# Substitutions in a nanobody against archaeal peptidyl-tRNA hydrolase

Target sequence: MRWATSWSCFGRAHSCYGCCSQWTCPTPRPSQESRPMSSSSDSATLAVLVRQDLGMSAGKIAAQTAHAAVACSLKARKEASALFARWRSEHGRIVVLGVEDLEALEVHLEDAQAHRLVHHAVSDAGRTEVAPGTVTVLGIGPAPSSVLEVLVGRLEAL

Starting nanobody (VHH): QVQLQESGGGLVQPGGSLRLSCAASGRIFNVTGGSWFRQAPGKEREFVAVAQELLGSTFYADSVQGRFTVSRDDAKNTVYLQMNSLKPEDTAVYYCAIRILKRSGGVKRYWGQGTQVTVSS

Predicted starting complex, target first:
Amino acid sequence: MRWATSWSCFGRAHSCYGCCSQWTCPTPRPSQESRPMSSSSDSATLAVLVRQDLGMSAGKIAAQTAHAAVACSLKARKEASALFARWRSEHGRIVVLGVEDLEALEVHLEDAQAHRLVHHAVSDAGRTEVAPGTVTVLGIGPAPSSVLEVLVGRLEAL
Amino acid sequence: QVQLQESGGGLVQPGGSLRLSCAASGRIFNVTGGSWFRQAPGKEREFVAVAQELLGSTFYADSVQGRFTVSRDDAKNTVYLQMNSLKPEDTAVYYCAIRILKRSGGVKRYWGQGTQVTVSS
């Protein structure tokens, strides 16, 4: 890898749908395997990335996060039904993470698109100090938790 | 300090092809992807394509899907955009962007200076 990266220093990123090296082996190895890197566990998470530069109140963050979670859940039920069903069976895990600004949020949107993950960007109606149509949060998922750990796992939990 | 140099722009007839290059130099570490954007006169900068390194994938805007191909040459620290079947609406300044993972856990984009592509009969 010429473009050096440290994103794999802790966990191993597994690519999207398809037979990757270890993550998508058709037959799970009988013993030992898949302990810390739960790629074969297929747990699912919905991440919501919140712009911290907007200074939103806790109540507004909660409302915007709820909008993202509802939109992502509805999209996943329609577009990724198996993954949605797994997420629901695992009690609908949601993590809320901070991003610095719109540019950082856009990078994660591009990652979600590149990996064909369900996503939804929420805009504020513009009744406050922010301009109408301001993107406030980005929901990504439900998606395989191992994929999200690679893409957003270093962000600060809120 | 990351420095990006785009090249390969120019004037081409509709249906023609161009290959853009984006050579990166400087502190090139923790790179998580390379991408291309474009900006036509009077319009906002728009996404064109990305080669994402974290999970090894590519993605294209709908307007260029099937005509453009993004690729990398890691030995040369260069990202390419092959543009085929060019249309007048592809006329724009094309920007390369490189994404670097920060210690804080965020990702920062660094932008090149841009190269003009003009598709005109």

Residues are numbered sequentially along each chain, not by an antibody scheme. All structures and binding changes here come from a computational model's assessment of predicted interfaces, not from measurement.

The site is largely helical. Target Glu103, Glu110 and Asp111 form an acidic stretch around Val107, while Ala114, His115, Val150 and Leu151 offer a less polar surface. In the starting design, which is the first lead, the binder's CDR3 faces the acids and its CDR2 covers the less polar patch.

## L55Q and R109Y

This variant is predicted to bind far worse, and no reliable complex emerges. Binder Leu55 had rested against target His115, Val150 and Leu151, while Arg109 formed salt bridges with Glu103, Glu106 and Glu110. Losing either the hydrophobic side chain or the charge could be responsible.

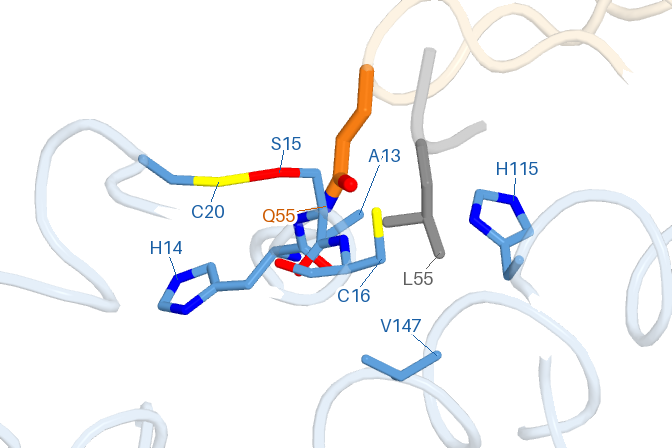
L55Q, overlaid on the earlier pose near target His115 and Val147, with the old side chain gray, the new one orange and target residues blue. Here and below, any dashes link polar atoms that lie close in one sampled model; the description keeps to bonds found in a majority of the models.

## I28V and R99N

Predicted affinity rises sharply, and this variant becomes the current lead. Binder residue 28 loses a faint contact with target Trp3. Asn99 still touches target Val107 but gives up arginine's salt bridge to Asp111.

The binder repositions, with Ser35 hydrogen bonding to target Glu110 and Ser57 meeting Ala114 and His115. A shorter residue 99 may allow a closer fit, although the two substitutions cannot be credited separately.

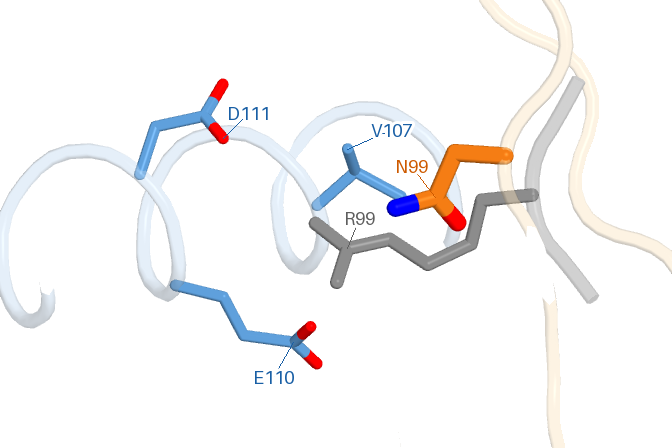
R99N beside target Val107, Glu110 and Asp111.

## L101F and G105P

Predicted binding is essentially unchanged, so the lead stays. Like leucine, binder Phe101 lies against target Arg154. Residue 105 trades marginal contacts with target Arg154 and Leu155 for others with Val99 and Glu100. Binder Lys102 loses its salt bridge to Glu100, suggesting that this link is dispensable.

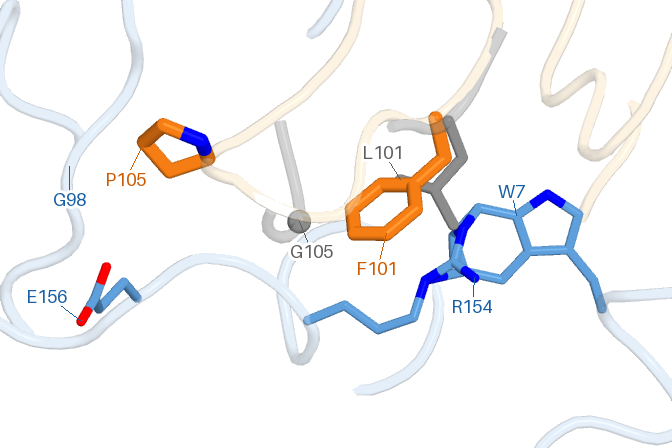
L101F and G105P near target Arg154 and Glu156, with the old binder overlaid on the new pose.

## E53W

This CDR2 substitution is predicted to boost binding, and it joins I28V and R99N in the current lead. Neither glutamate nor tryptophan touches the target consistently, but the binder moves and its Gln52 gains contact with target Leu151. The benefit may be indirect, through loop shape or the removal of a negative charge near an acidic site.

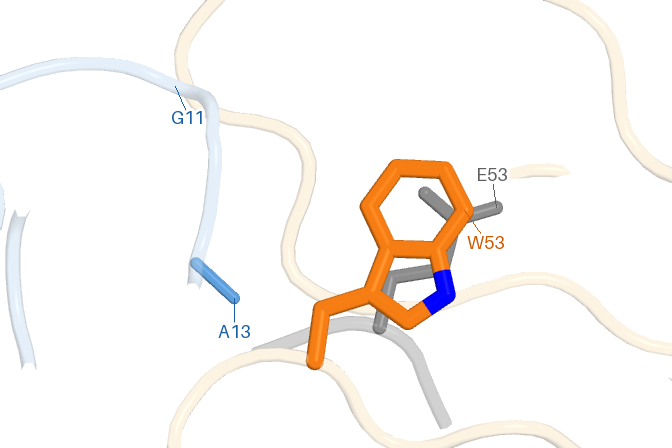
E53W with target Gly11 and Ala13.

## V28T

The substitution is predicted to be tolerated, without improving on the lead. Neither side chain at this CDR1 position has a lasting target contact, so an added hydroxyl probably matters little.

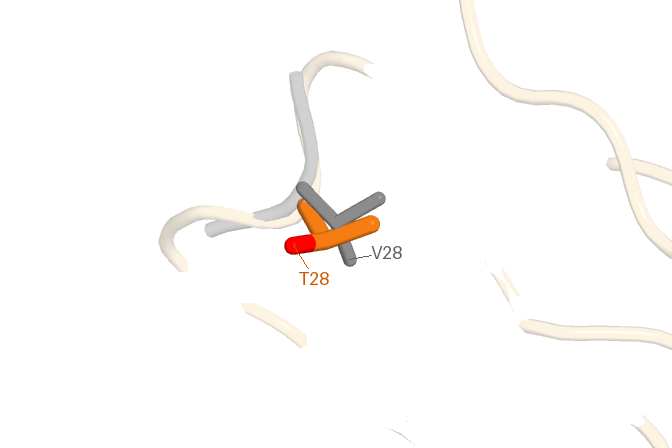
V28T, with the old binder overlaid on the new pose and no target residue close enough to show.

## Q52H

Predicted affinity falls steeply. Binder His52 touches the same target residues as glutamine, Asp111, His115 and Leu151, but the binder shifts and its Ser35 loses the hydrogen bond to Glu110. A rigid ring may fit this spot less well than a flexible amide.

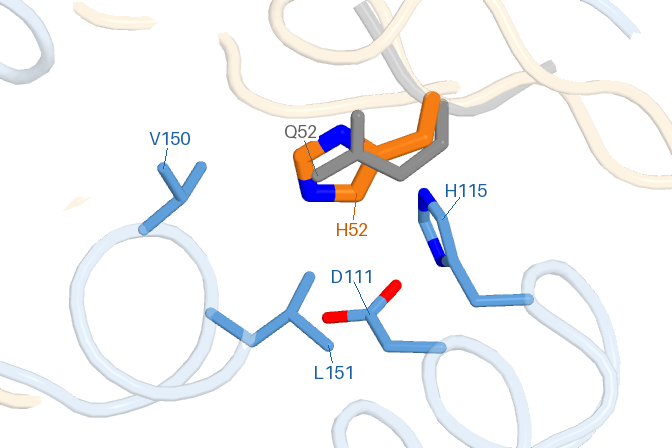
Q52H among target Asp111, His115 and Leu151, with the old binder overlaid on the new pose.

## N30W

This variant is predicted to bind about as well as the lead and is not retained. Binder Asn30 only grazes target Trp7 and Phe10, and tryptophan merely brushes Gln22. The large ring apparently finds no pocket to fill.

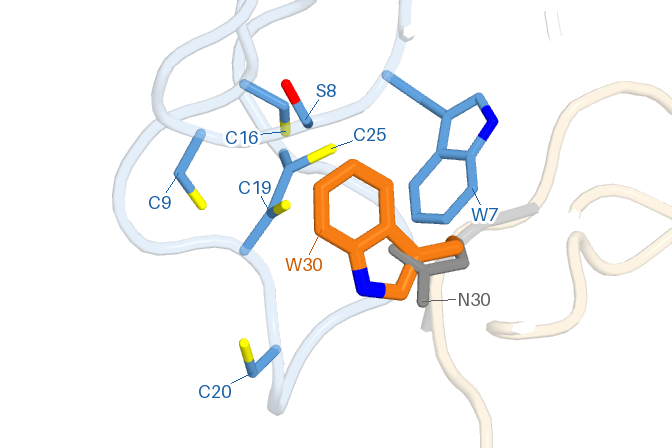
N30W near target Trp7 and Cys19, with the old binder overlaid on the new pose.

## V31T

Computed binding hardly moves. Binder Val31 touched target Trp3 in the starting design but has no persistent partner in the current lead, and threonine finds none either.

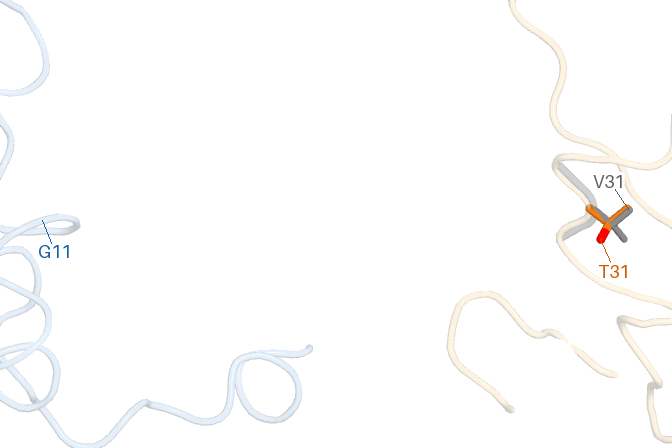
V31T near target Gly11.

## V28T and V31T

Together, the threonines are again predicted to be neutral. Both remain off the interface, and combining them reveals no hidden benefit, so the lead keeps its valines.

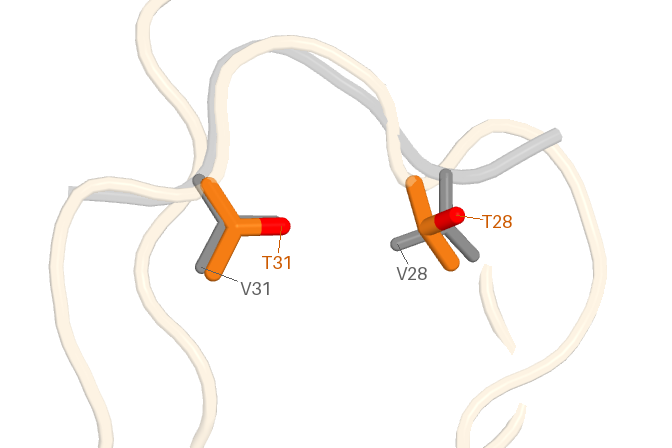
V28T and V31T, with the old binder overlaid on the new pose and no target residue within drawing range.

## Q52R

Arginine is computed to be highly unfavorable, and the model cannot place the binder reliably. Pairing with target Asp111 might seem attractive, but binder Gln52 also lies against His115 and Leu151. A longer, charged side chain may be hard to accommodate there.

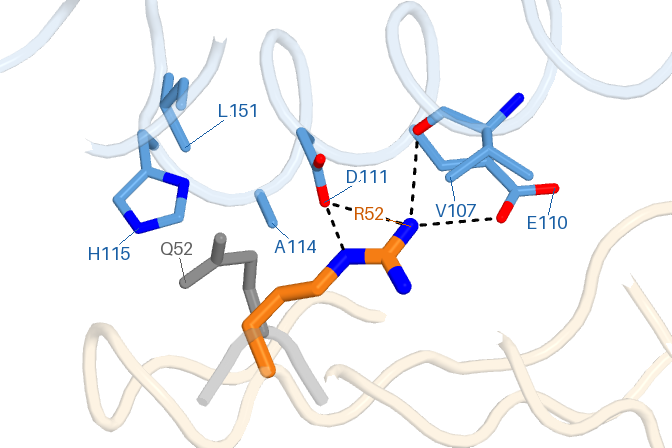
Q52R with target Asp111, His115 and Leu151.

## Q52I and L54Y

This pair is predicted to diminish binding, and the nanobody docks differently. Binder Ile52 meets target Arg12 and Ala114 in place of Asp111, His115 and Leu151. Tyr54 keeps leucine's contact with target Val150 and adds Cys16. The result fits a preference for glutamine at 52, though tyrosine may share the blame.

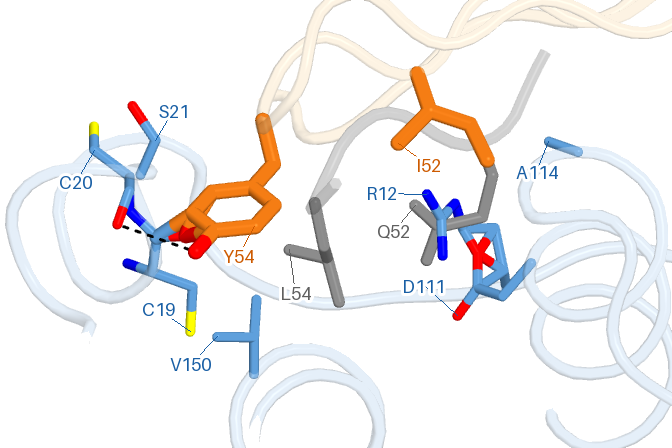
Q52I and L54Y with target Arg12, Asp111, Ala114 and Val150.

## R109H

Histidine is predicted to be severely damaging, leaving no dependable pose. In the current lead, binder Arg109 lies along target Glu103 and Val107 and forms a salt bridge with Glu110. Histidine, like the tyrosine tried earlier, lacks arginine's reach and is mostly uncharged, which probably suits this acidic helix poorly.

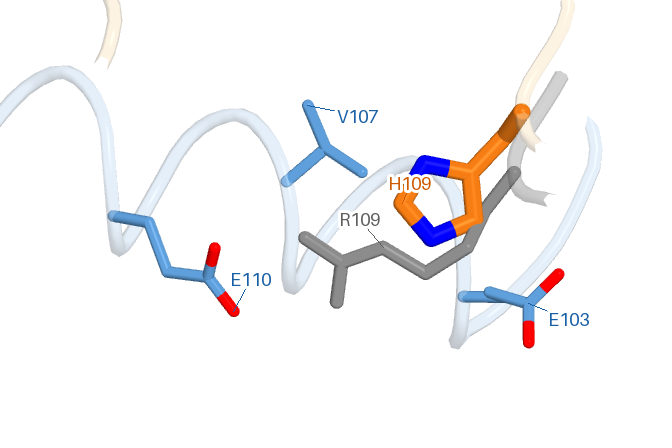
R109H, overlaid on the earlier pose beside target Glu103, Val107 and Glu110.

## T58S

Predicted affinity holds level, and the lead is kept. Binder Thr58 only skims target Ala114 and Arg116. In the variant, Ser58 forms a backbone hydrogen bond with Arg116, and Ser57 bonds to the backbone of Ala114. Extra hydrogen bonds need not bring a net gain, perhaps because they replace bonds to water.

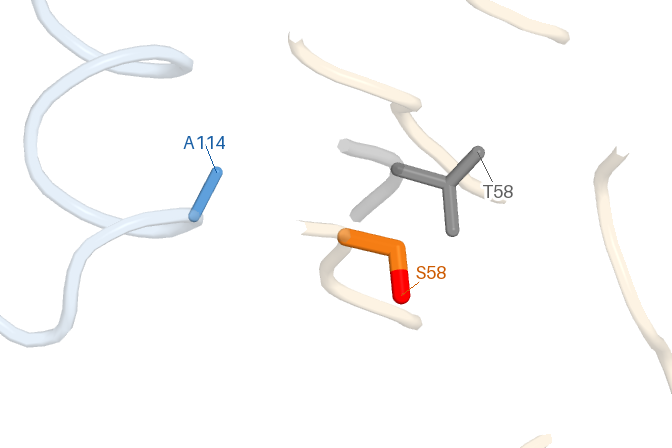
T58S beside target Ala114.

## N30V and V31A

These substitutions are computed to be neither favorable nor unfavorable, and are not carried forward. Binder residue 30 loses its slight contacts with target Trp7 and Phe10, while residue 31 stays unengaged. Hydrogen bonds appear from binder Gln52 to target Asp111 and from Ser57 to the Ala114 backbone, again without a predicted benefit.

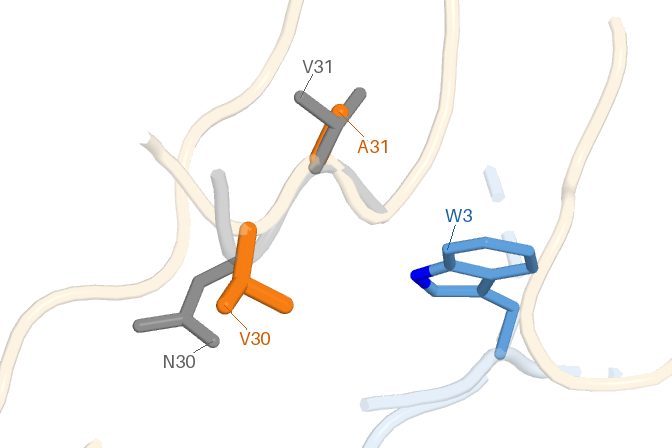
N30V and V31A near target Trp3, with the old binder overlaid on the new pose.

## F59T

The variant is predicted to bind much worse. Binder Phe59 covers target Gln113 and Ala114, whereas threonine hydrogen bonds to their backbone. As the binder shifts, both Ser35 and framework Phe47 lose their contacts with target Glu110. The broad aromatic ring seems to support the surrounding interface in a way that small polar contacts cannot.

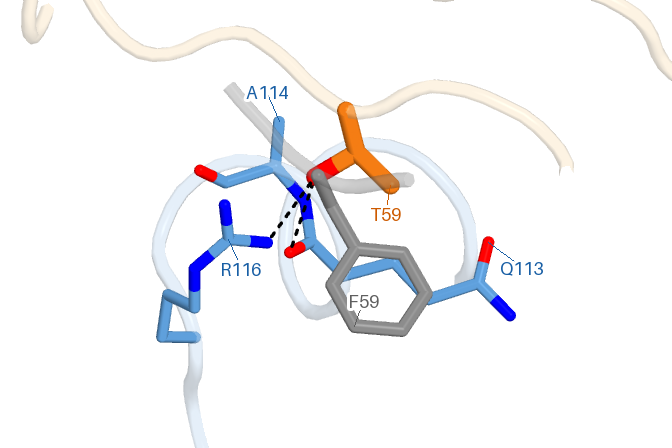
F59T with target Gln113, Ala114 and Arg116.

## L55N

Predicted affinity drops substantially. Binder Leu55 nestles against target His115, Val150 and Leu151, but asparagine retains only a glancing contact with His115. Binder Ser57 also loses its hydrogen bond to that histidine. Together with the earlier variant containing L55Q, this suggests that the patch needs a hydrophobic partner.

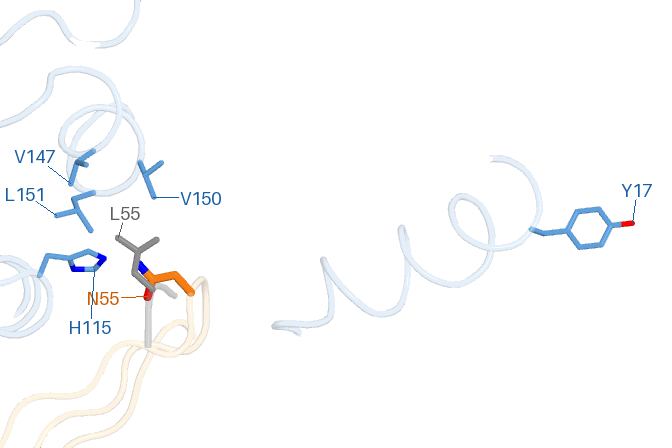
L55N with target His115, Val150 and Leu151.

## F29Y

No appreciable change in binding is predicted, so the lead stands. Neither ring at binder position 29 engages the target steadily, in keeping with the tolerance of its CDR1 neighbors.

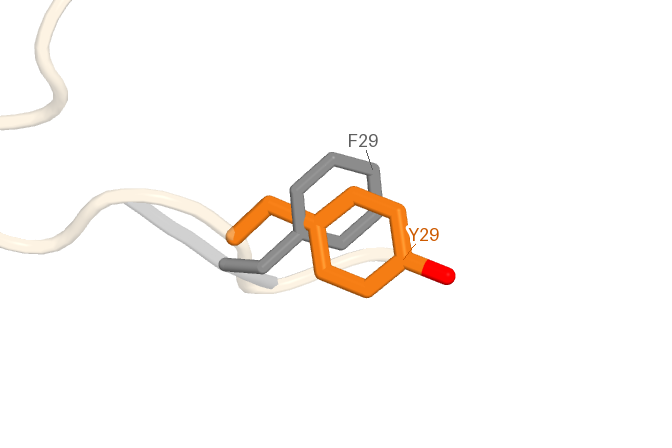
F29Y, with the old binder overlaid on the new pose and no target residue near enough to draw.

## R103P and G105E

This combination is computed to be unfavorable. Binder residue 103 has no stable contact before or after, and residue 105 moves from the fringe of target Arg154 and Leu155 to that of Glu100. Binder Lys108 replaces Lys102 in the salt bridge to Glu100, and Gln52 loses target Leu151. Proline may distort CDR3, or the more negative loop may suit the acidic site less well; this variant cannot distinguish the two.

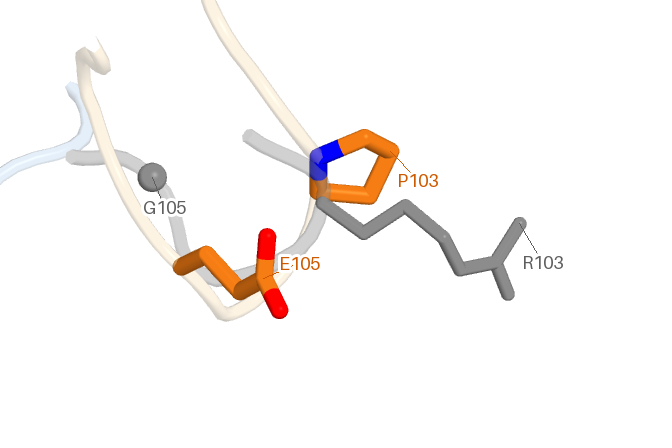
R103P and G105E, with the old binder overlaid on the new pose and no target residue close enough to appear.

## The resulting design

The best design carries I28V, E53W and R99N. It is predicted to bind far better than the starting nanobody, with a confidently modelled interface.

Final sequence: QVQLQESGGGLVQPGGSLRLSCAASGRVFNVTGGSWFRQAPGKEREFVAVAQWLLGSTFYADSVQGRFTVSRDDAKNTVYLQMNSLKPEDTAVYYCAINILKRSGGVKRYWGQGTQVTVSS

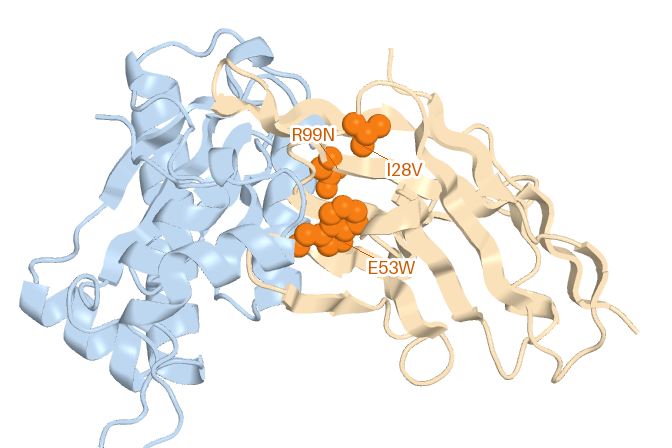
The final complex, with the target pale blue, the binder pale orange and side chains that differ from the start as orange spheres.

## What this target wants from a binder

The predictions favor a well-fitted CDR2: hydrophobic Leu55 against target His115, Val150 and Leu151, aromatic Phe59 over Gln113 and Ala114, and neutral, flexible Gln52 beside Asp111. They also favor long, positively charged Arg109 across the acidic helix, where binder Ser35 and Phe47 join it at target Glu110.

Tryptophan is preferred to glutamate at binder position 53, apparently indirectly. Asparagine at 99 accompanies the largest predicted gain, though only in combination with I28V. Binder positions 28 to 31 and 58 tolerate the changes tried but offer no further improvement.

The predictions argue against small or polar replacements for Leu55 and Phe59, histidine or arginine at 52, removing the charge at 109, and combining R103P with G105E. A new hydrogen bond is no reason to give up established packing.